Client: The target is an ABM domain-containing protein from Paenibacillus, possibly just one domain of it, and the binder is a nanobody.

Target sequence: MVIIHAYFHVRTDALEAFMEQTKPLIESSTAEPGNISYALYRDVDQPNVLIMVEEWKDEQAVAIHNETPHLLQFLHQTKPLLAKPIQLKKYTVQS

Starting design: EVQLQASGGGFVQPGGSLRLSCAASGYIFLFNGMGWFRQAPGKEREFVSAIRWRGGGTTYYADSVKGRFTISRDNSKNTVYLQMNSLRAEDTATYYCAPVFIDGGEPLTDIFNYWGQGTQVTVSS

Modelled complex:
């Protein structure tokens, strides 16, 4: 199992637009065969800081996700809404 | 975490050749490709070439390097290469590799902050 954390720092004036873009991303990503979960969380003290917590069966599932139109469209549409570059972290679960 | 090591730069005469290497470690599958970029003194960093990790390894080139530069990959080593032929003085720059998302042939740039140290290429007369 592979866990990915994607940290978003969204421009304060762009938060609503960003949240709208995450809806089709989450829906389509959850429907991918290799996806275990795909959920967005918000920092309670910093409302413009969000994390996508993703769980994937294996590294191949993540590689397939990275080629999908729904991810590529999301990245293209949200780039102008971000205050900072996206930070990605990966964790491999041994089980 | 993603770590990037560009190497293979040096001094070369006009018309000469160099081969750059970029070894990536960590989470390279978090991206769908790798790109080469260059920055000359006093200029902005510019796109040079990109290659997808998956499939046949579709390649992309800036117009200024088409026909002279060839990008390639070795997925077993998480490494990309840039073969630079027919080098010109205008190719003098620091060359950087970076992970990218490629959408429709153009790499998404600056959405991620994973820049390694560059390698210097100097084309001297």
């Amino acid at each position: 199992m592979v866990i990915i954390h994607a940290y978003f720092h969204v421009r304060t004036d762009a938060l609503e637009a960003f949240m709208e873009q995450t809806k089709p991303l989450i829906e389509s990503s959850t429907a991918e065969p290799g996806n275990i979960s795909y959920a967005l969380y918000r920092d309670v003290d910093q409302p413009n800081v969000l994390i996508m917590v993703e769980e994937w069966k294996d590294e191949q599932a993540v590689a397939i996700h990275n080629e999908t139109p729904h991810l590529l469209q999301f990245l293209h549409q949200t780039k102008p809404l971000l205050a900072k570059p996206i930070q990605l972290k990966k964790y491999t679960v041994q089980s | 975490e993603v770590q990037l090591q560009a190497s293979g730069g040096g001094f070369v005469q006009p018309g000469g050749s160099l081969r750059l290497s970029c070894a990536a470690s960590g989470y390279i599958f978090l991206f769908n490709g790798m790109g080469w970029f260059r920055q000359a003194p006093g200029k902005e960093r510019e796109f040079v070439s990109a290659i997808r990790w998956r499939g046949g390894g579709t390649t992309y080139y800036a117009d200024s390097v088409k026909g002279r530069f060839t990008i390639s990959r070795d997925n077993s080593k998480n490494t990309v290469y840039l073969q630079m032929n027919s080098l010109r003085a205008e190719d003098t720059a620091t060359y950087y590799c970076a992970p990218v998302f490629i959408d429709g042939g153009e790499p998404l740039t600056d959405i991620f902050n994973y820049w390694g140290q560059g390698t210097q290429v100097t084309v001297s007369s």

How does this design sit?

Consultant: Every structure here is computed, and every statement about binding is a prediction from a modeled interface rather than a measurement. Numbering is sequential along each chain, not by an antibody scheme.

In CDR1, binder L30 and F31 lie against target strand residue L88, while the backbones of F29 and L30 hydrogen-bond to target N66. In CDR2, R52 forms a salt bridge with target E67. CDR3 spans the target's helical leucines, L71, L72 and L75, and reaches its loop at P85 and I86.

Client: What happens with L30E and F112P?

Consultant: The pair is predicted to weaken binding sharply. Binder L30 normally nestles against target I4 and L88, and F112 against I86 and L88; the variant cannot be placed reliably. A charge on this greasy patch and a proline replacing a broad ring are both plausible causes.

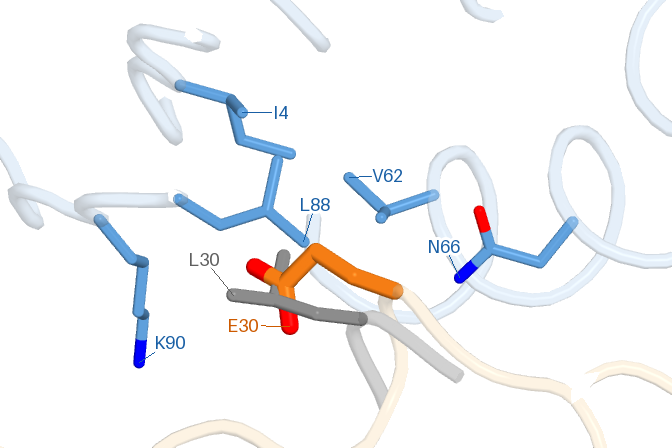
L30E overlaid on the earlier pose near target I4, N66 and L88, with the old side chain gray, the new orange and target residues blue. Each close-up shows one of several predicted models, with close polar atoms joined by dashes; the description keeps to bonds found in a majority of the models.

Client: How about I102V with L108N?

Consultant: This variant badly underperforms in silico, and its position is uncertain. In CDR3, I102 only grazes target L72, whereas L108 rests against L75 and H76. I suspect polar asparagine covers that helix poorly, though the changes aren't separated.

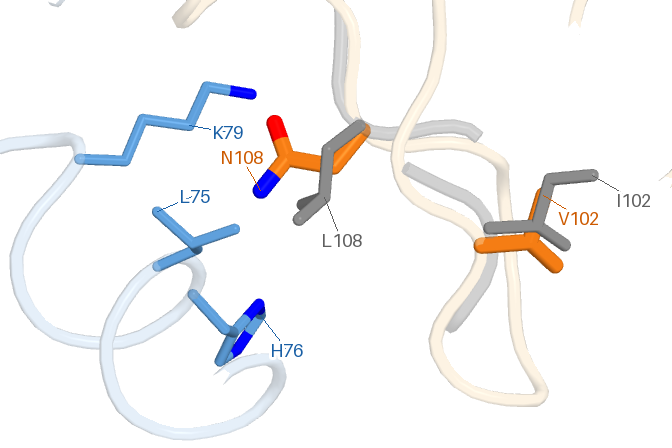
L108N and I102V with target L75, H76 and K79.

Client: And L30I with I111F?

Consultant: It is expected to be a weaker binder, with no dependable placement. Binder I111 fits among target L75, K79 and I86, and bonds backbone to backbone with I86. A ring may crowd that spot, or isoleucine's earlier branching may spoil position 30's fit.

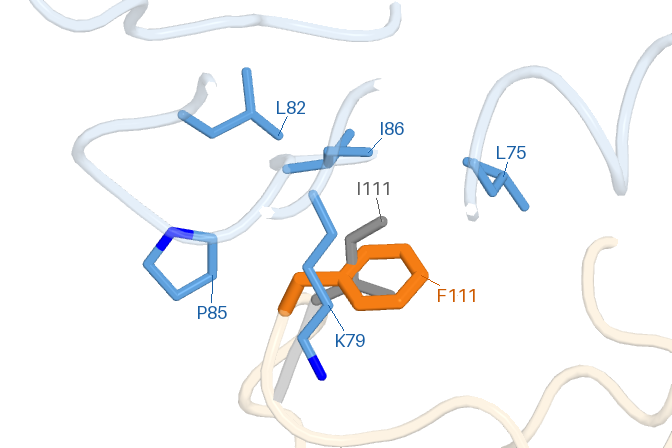
I111F among target L75, K79, L82, P85 and I86.

Client: What does L30P with F112I do?

Consultant: Predicted binding weakens greatly, and the model settles on no clear arrangement. Proline lacks a backbone NH and restricts the loop, which could disturb the bond to target N66. Isoleucine at 112 stays hydrophobic but may cover less of target I86 and L88.

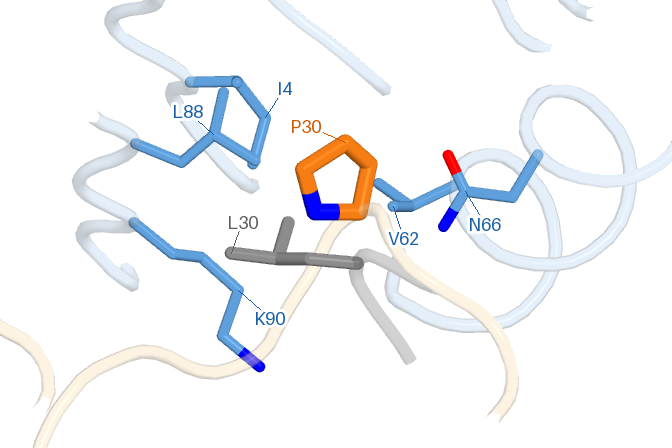
L30P beside target I4, V62, N66 and L88.

Client: What about V100L and D110G?

Consultant: Together they outperform the start in silico, giving a new running best. Position 100 stays clear of the target. D110 brushes target K79 and P85, and glycine brushes only K79. Elsewhere, binder N32 gains a hydrogen bond to the backbone of target N66. CDR3 may settle more comfortably, but neither change can be credited alone.

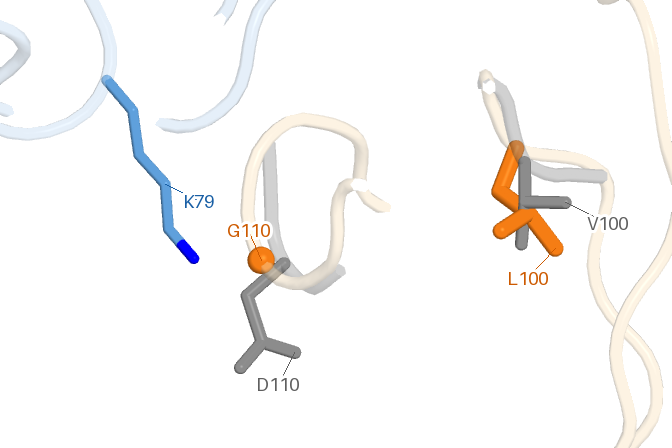
D110G and V100L with target K79.

Client: On that design, what do Y27F and N113K give?

Consultant: A much weaker binder is expected, without a trustworthy pose. Binder Y27 leans on target K90, and N113 on P85. Removing the tyrosine hydroxyl or adding a long positive side chain could be responsible; those contacts don't say which.

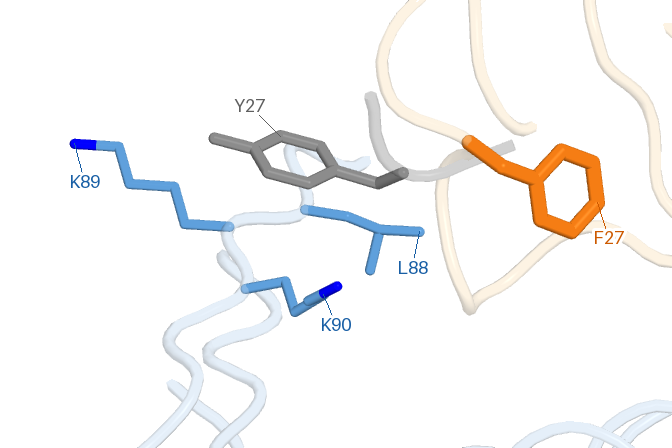
Y27F overlaid on the earlier pose by target L88, K89 and K90.

Client: How do E106S and F112V fare?

Consultant: They underperform heavily in silico, leaving the docking unresolved. Binder E106 has no lasting contact in the running best, so suspicion falls on F112: valine probably covers too little of target I86 and L88.

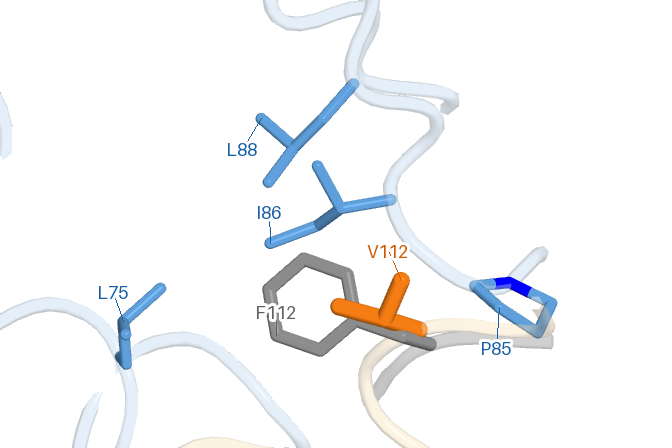
F112V facing target L75, P85, I86 and L88.

Client: And G33A with R54K?

Consultant: These are predicted to strengthen binding, and both join the running best. Position 33 in CDR1 remains off the interface. In CDR2, R54 lies against target A63, while lysine keeps the charge and only skims it. Alanine might steady CDR1, but the contacts don't explain the gain.

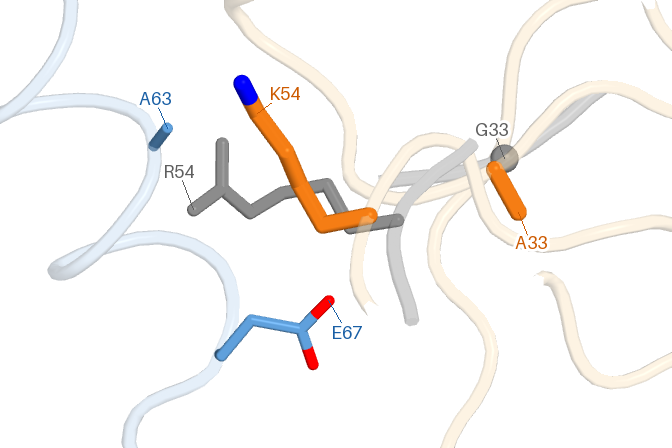
R54K and G33A with target A63 and E67.

Client: What comes of R52I and G110L?

Consultant: They are predicted to weaken binding severely, and no reliable complex emerges. Isoleucine cannot make R52's salt bridge to target E67. Leucine also adds bulk near target K79, where glycine may be helping the loop turn.

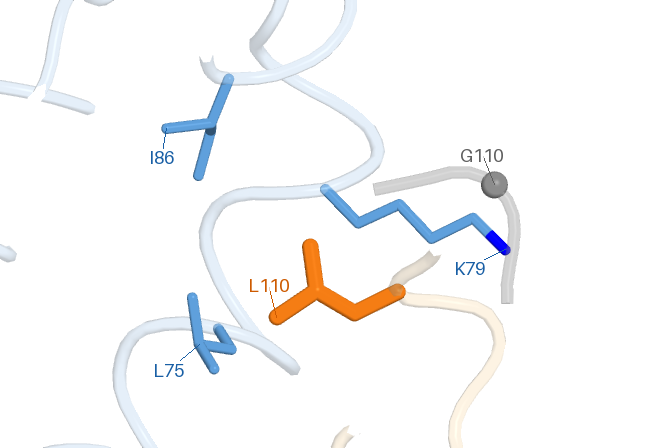
G110L overlaid on the earlier pose near target L75, K79 and I86.

Client: What about N32Y with F101M?

Consultant: That design is expected to be a far weaker binder, of uncertain orientation. Binder N32 fits against target N66 and E67, where tyrosine may be too large. F101 contacts target N66, L71, L72 and L75, and flexible methionine may fill that space less well than a flat ring.

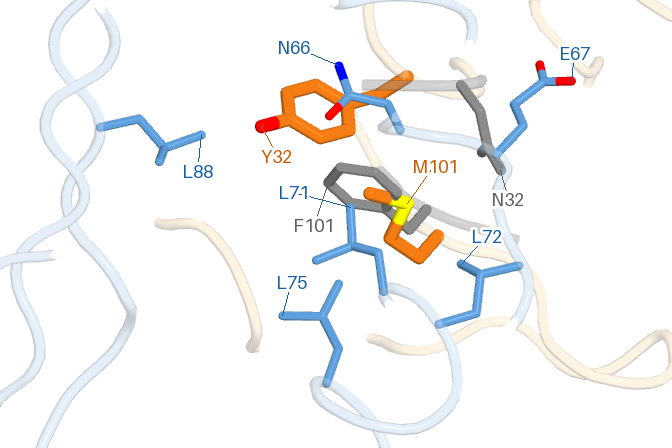
F101M and N32Y with target N66, E67, L71, L72 and L75.

Client: And F101Y with I111M?

Consultant: In silico it underperforms by a wide margin, with no convincing fit. Tyrosine keeps the ring but could push a hydroxyl among the target's leucines. Methionine replaces a compact, branched side chain beside target L75 and I86, which might also be costly.

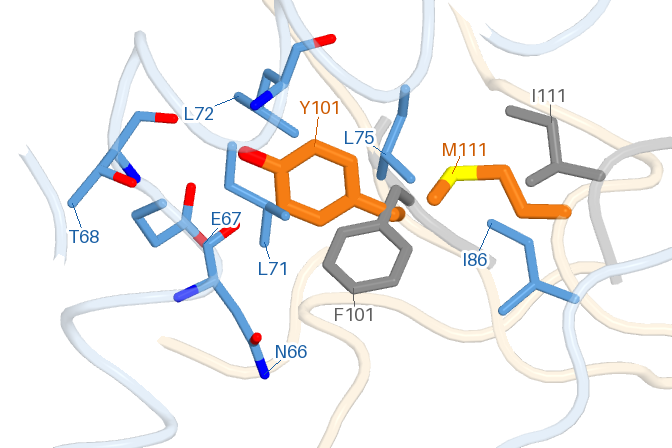
F101Y and I111M overlaid on the earlier pose with target N66, L71, L72, L75 and I86.

Client: How does F31I with G110M turn out?

Consultant: A much weaker binder is expected, and its placement is unclear. Isoleucine may not reach target L88 as binder F31 does. Methionine again enlarges position 110 near target K79, though that change always comes with another suspect.

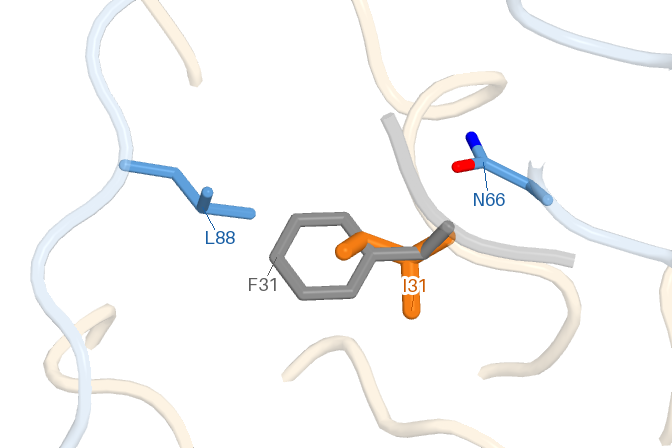
F31I beside target N66 and L88.

Client: What do L108H and N113I do?

Consultant: They greatly weaken predicted binding, and the model can't place the nanobody with confidence. Histidine is more polar than leucine and may suit target L75 and H76 less. Isoleucine changes both shape and polarity beside target P85.

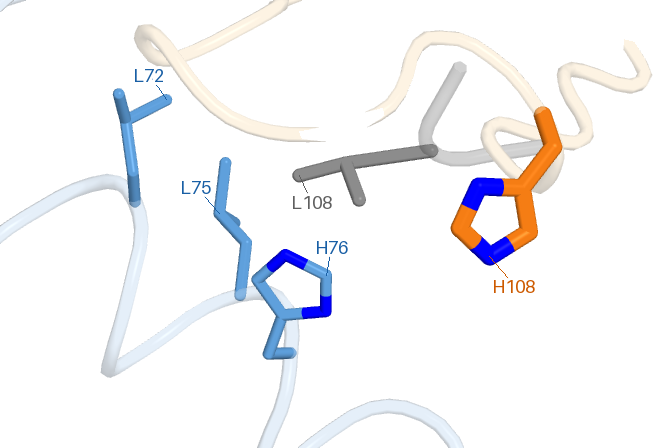
L108H overlaid on the earlier pose by target L72, L75 and H76.

Client: And R52S with F101Y?

Consultant: This pair falls far short of the running best in silico, with no settled pose. Serine is too short and uncharged to replace the bridge to target E67, and the hydroxyl returns to the leucine patch. Either could account for the loss.

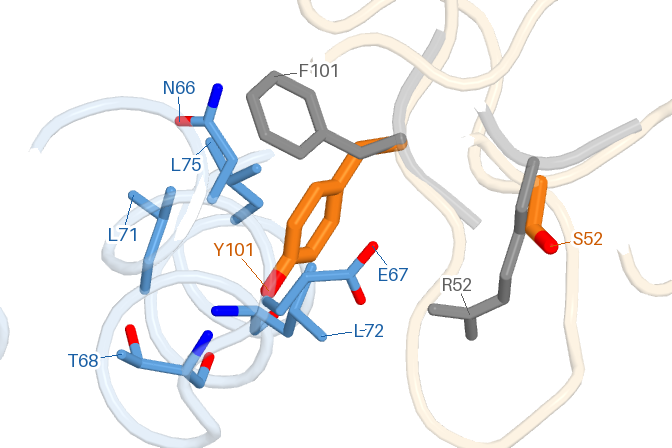
F101Y and R52S overlaid on the earlier pose with target N66, E67, L71, L72 and L75.

Client: What about G55R with I111L?

Consultant: This is expected to be a stronger binder and becomes the running best. Binder L111 keeps isoleucine's contacts with target L75, K79 and I86, including the backbone bond. Position 55 in CDR2 still makes no stable contact, but nearby R52 now also presses against target E67. Leucine may fit better, or R55 may help indirectly.

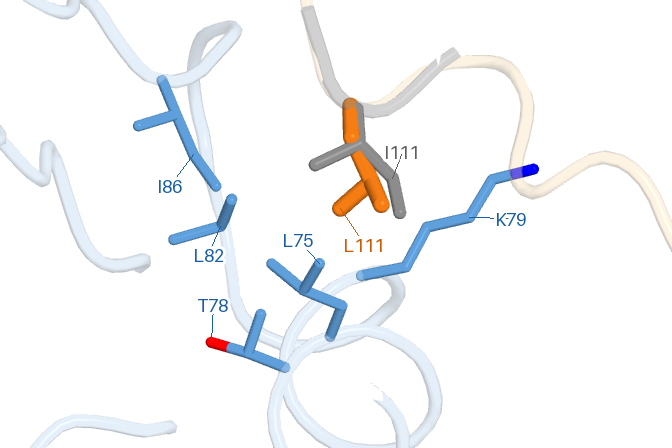
I111L among target L75, T78, K79, L82 and I86.

Client: From there, how do L30F and L108Y do?

Consultant: Binding is predicted to weaken steeply, and the arrangement becomes doubtful. In the running best, L30 touches target I4, L88 and K90, while L108 still meets L75 and H76. Both replacements are hydrophobic, so the rings' size or shape may be the trouble.

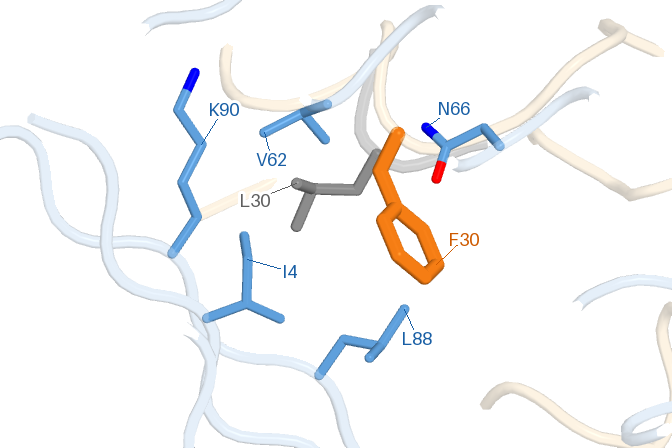
L30F near target I4, N66, L88 and K90.

Client: And Y27G with L30Y?

Consultant: It underperforms in silico. Binder Y27 now hydrogen-bonds to the backbone of target L88 and leans on K90; glycine loses the bond and hardly reaches K90. Y30 keeps the backbone bond to target N66 but leaves I4 and L88 for K89 and K90, bonding to K90's backbone. Contacts also vanish from binder E106 to target H76, and from L111's packing with I86. The new bond apparently doesn't repay these losses.

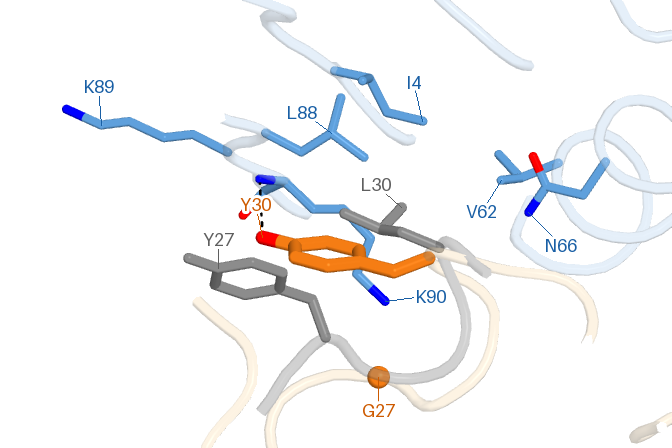
L30Y and Y27G with target I4, N66, L88, K89 and K90.

Client: What about L30Y with I102P?

Consultant: A far weaker binder is expected, with no credible docking. Tyrosine may again forfeit target I4 and L88. Binder I102 only glances off target L72, but proline could bend CDR3 right beside F101.

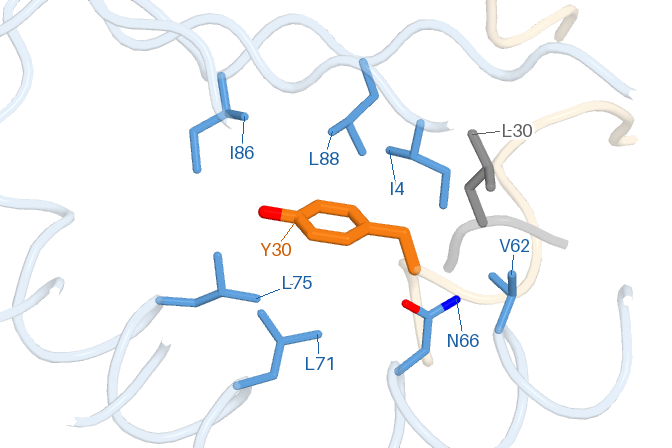
L30Y with target I4, N66, I86 and L88.

Client: Which design is best overall?

Consultant: The one carrying G33A, R54K, G55R, V100L, D110G and I111L. It far outperforms the start in silico, and its interface is modeled with confidence.

Final design: EVQLQASGGGFVQPGGSLRLSCAASGYIFLFNAMGWFRQAPGKEREFVSAIRWKRGGTTYYADSVKGRFTISRDNSKNTVYLQMNSLRAEDTATYYCAPLFIDGGEPLTGLFNYWGQGTQVTVSS

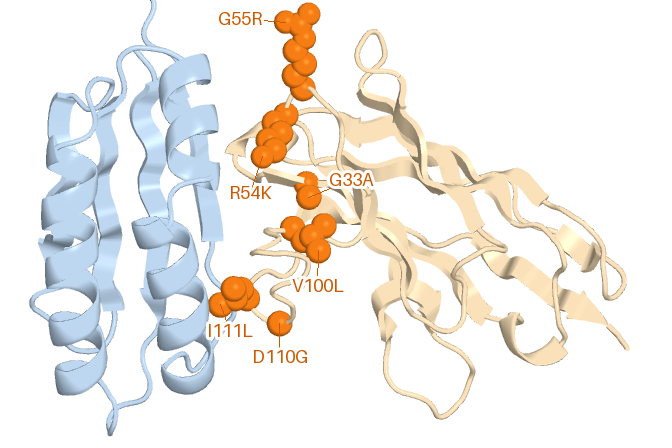
The whole final complex, with the target pale blue, the binder pale orange and side chains that differ from the start as orange spheres.

Client: So what does this target want from a binder?

Consultant: The predictions favor well-fitted hydrophobic side chains. For the target's helical leucines, that means phenylalanine at binder 101 and leucine at 108 and 111. For its I4, I86 and L88 patch, it means leucine at 30 and phenylalanine at 31 and 112.

Around these, they favor keeping binder R52 paired with target E67, a compact N32 beside N66, and Y27 bonded to L88, along with the backbone bonds to N66, K79 and I86. Gains come with changes at the margins and a conservative swap at 111.

They disfavor polar groups in the hydrophobic patches, rings replacing the interface leucines, smaller residues at 112, bulk at 110 and prolines in the contact loops. Since every step pairs its changes, each single-position preference remains an inference.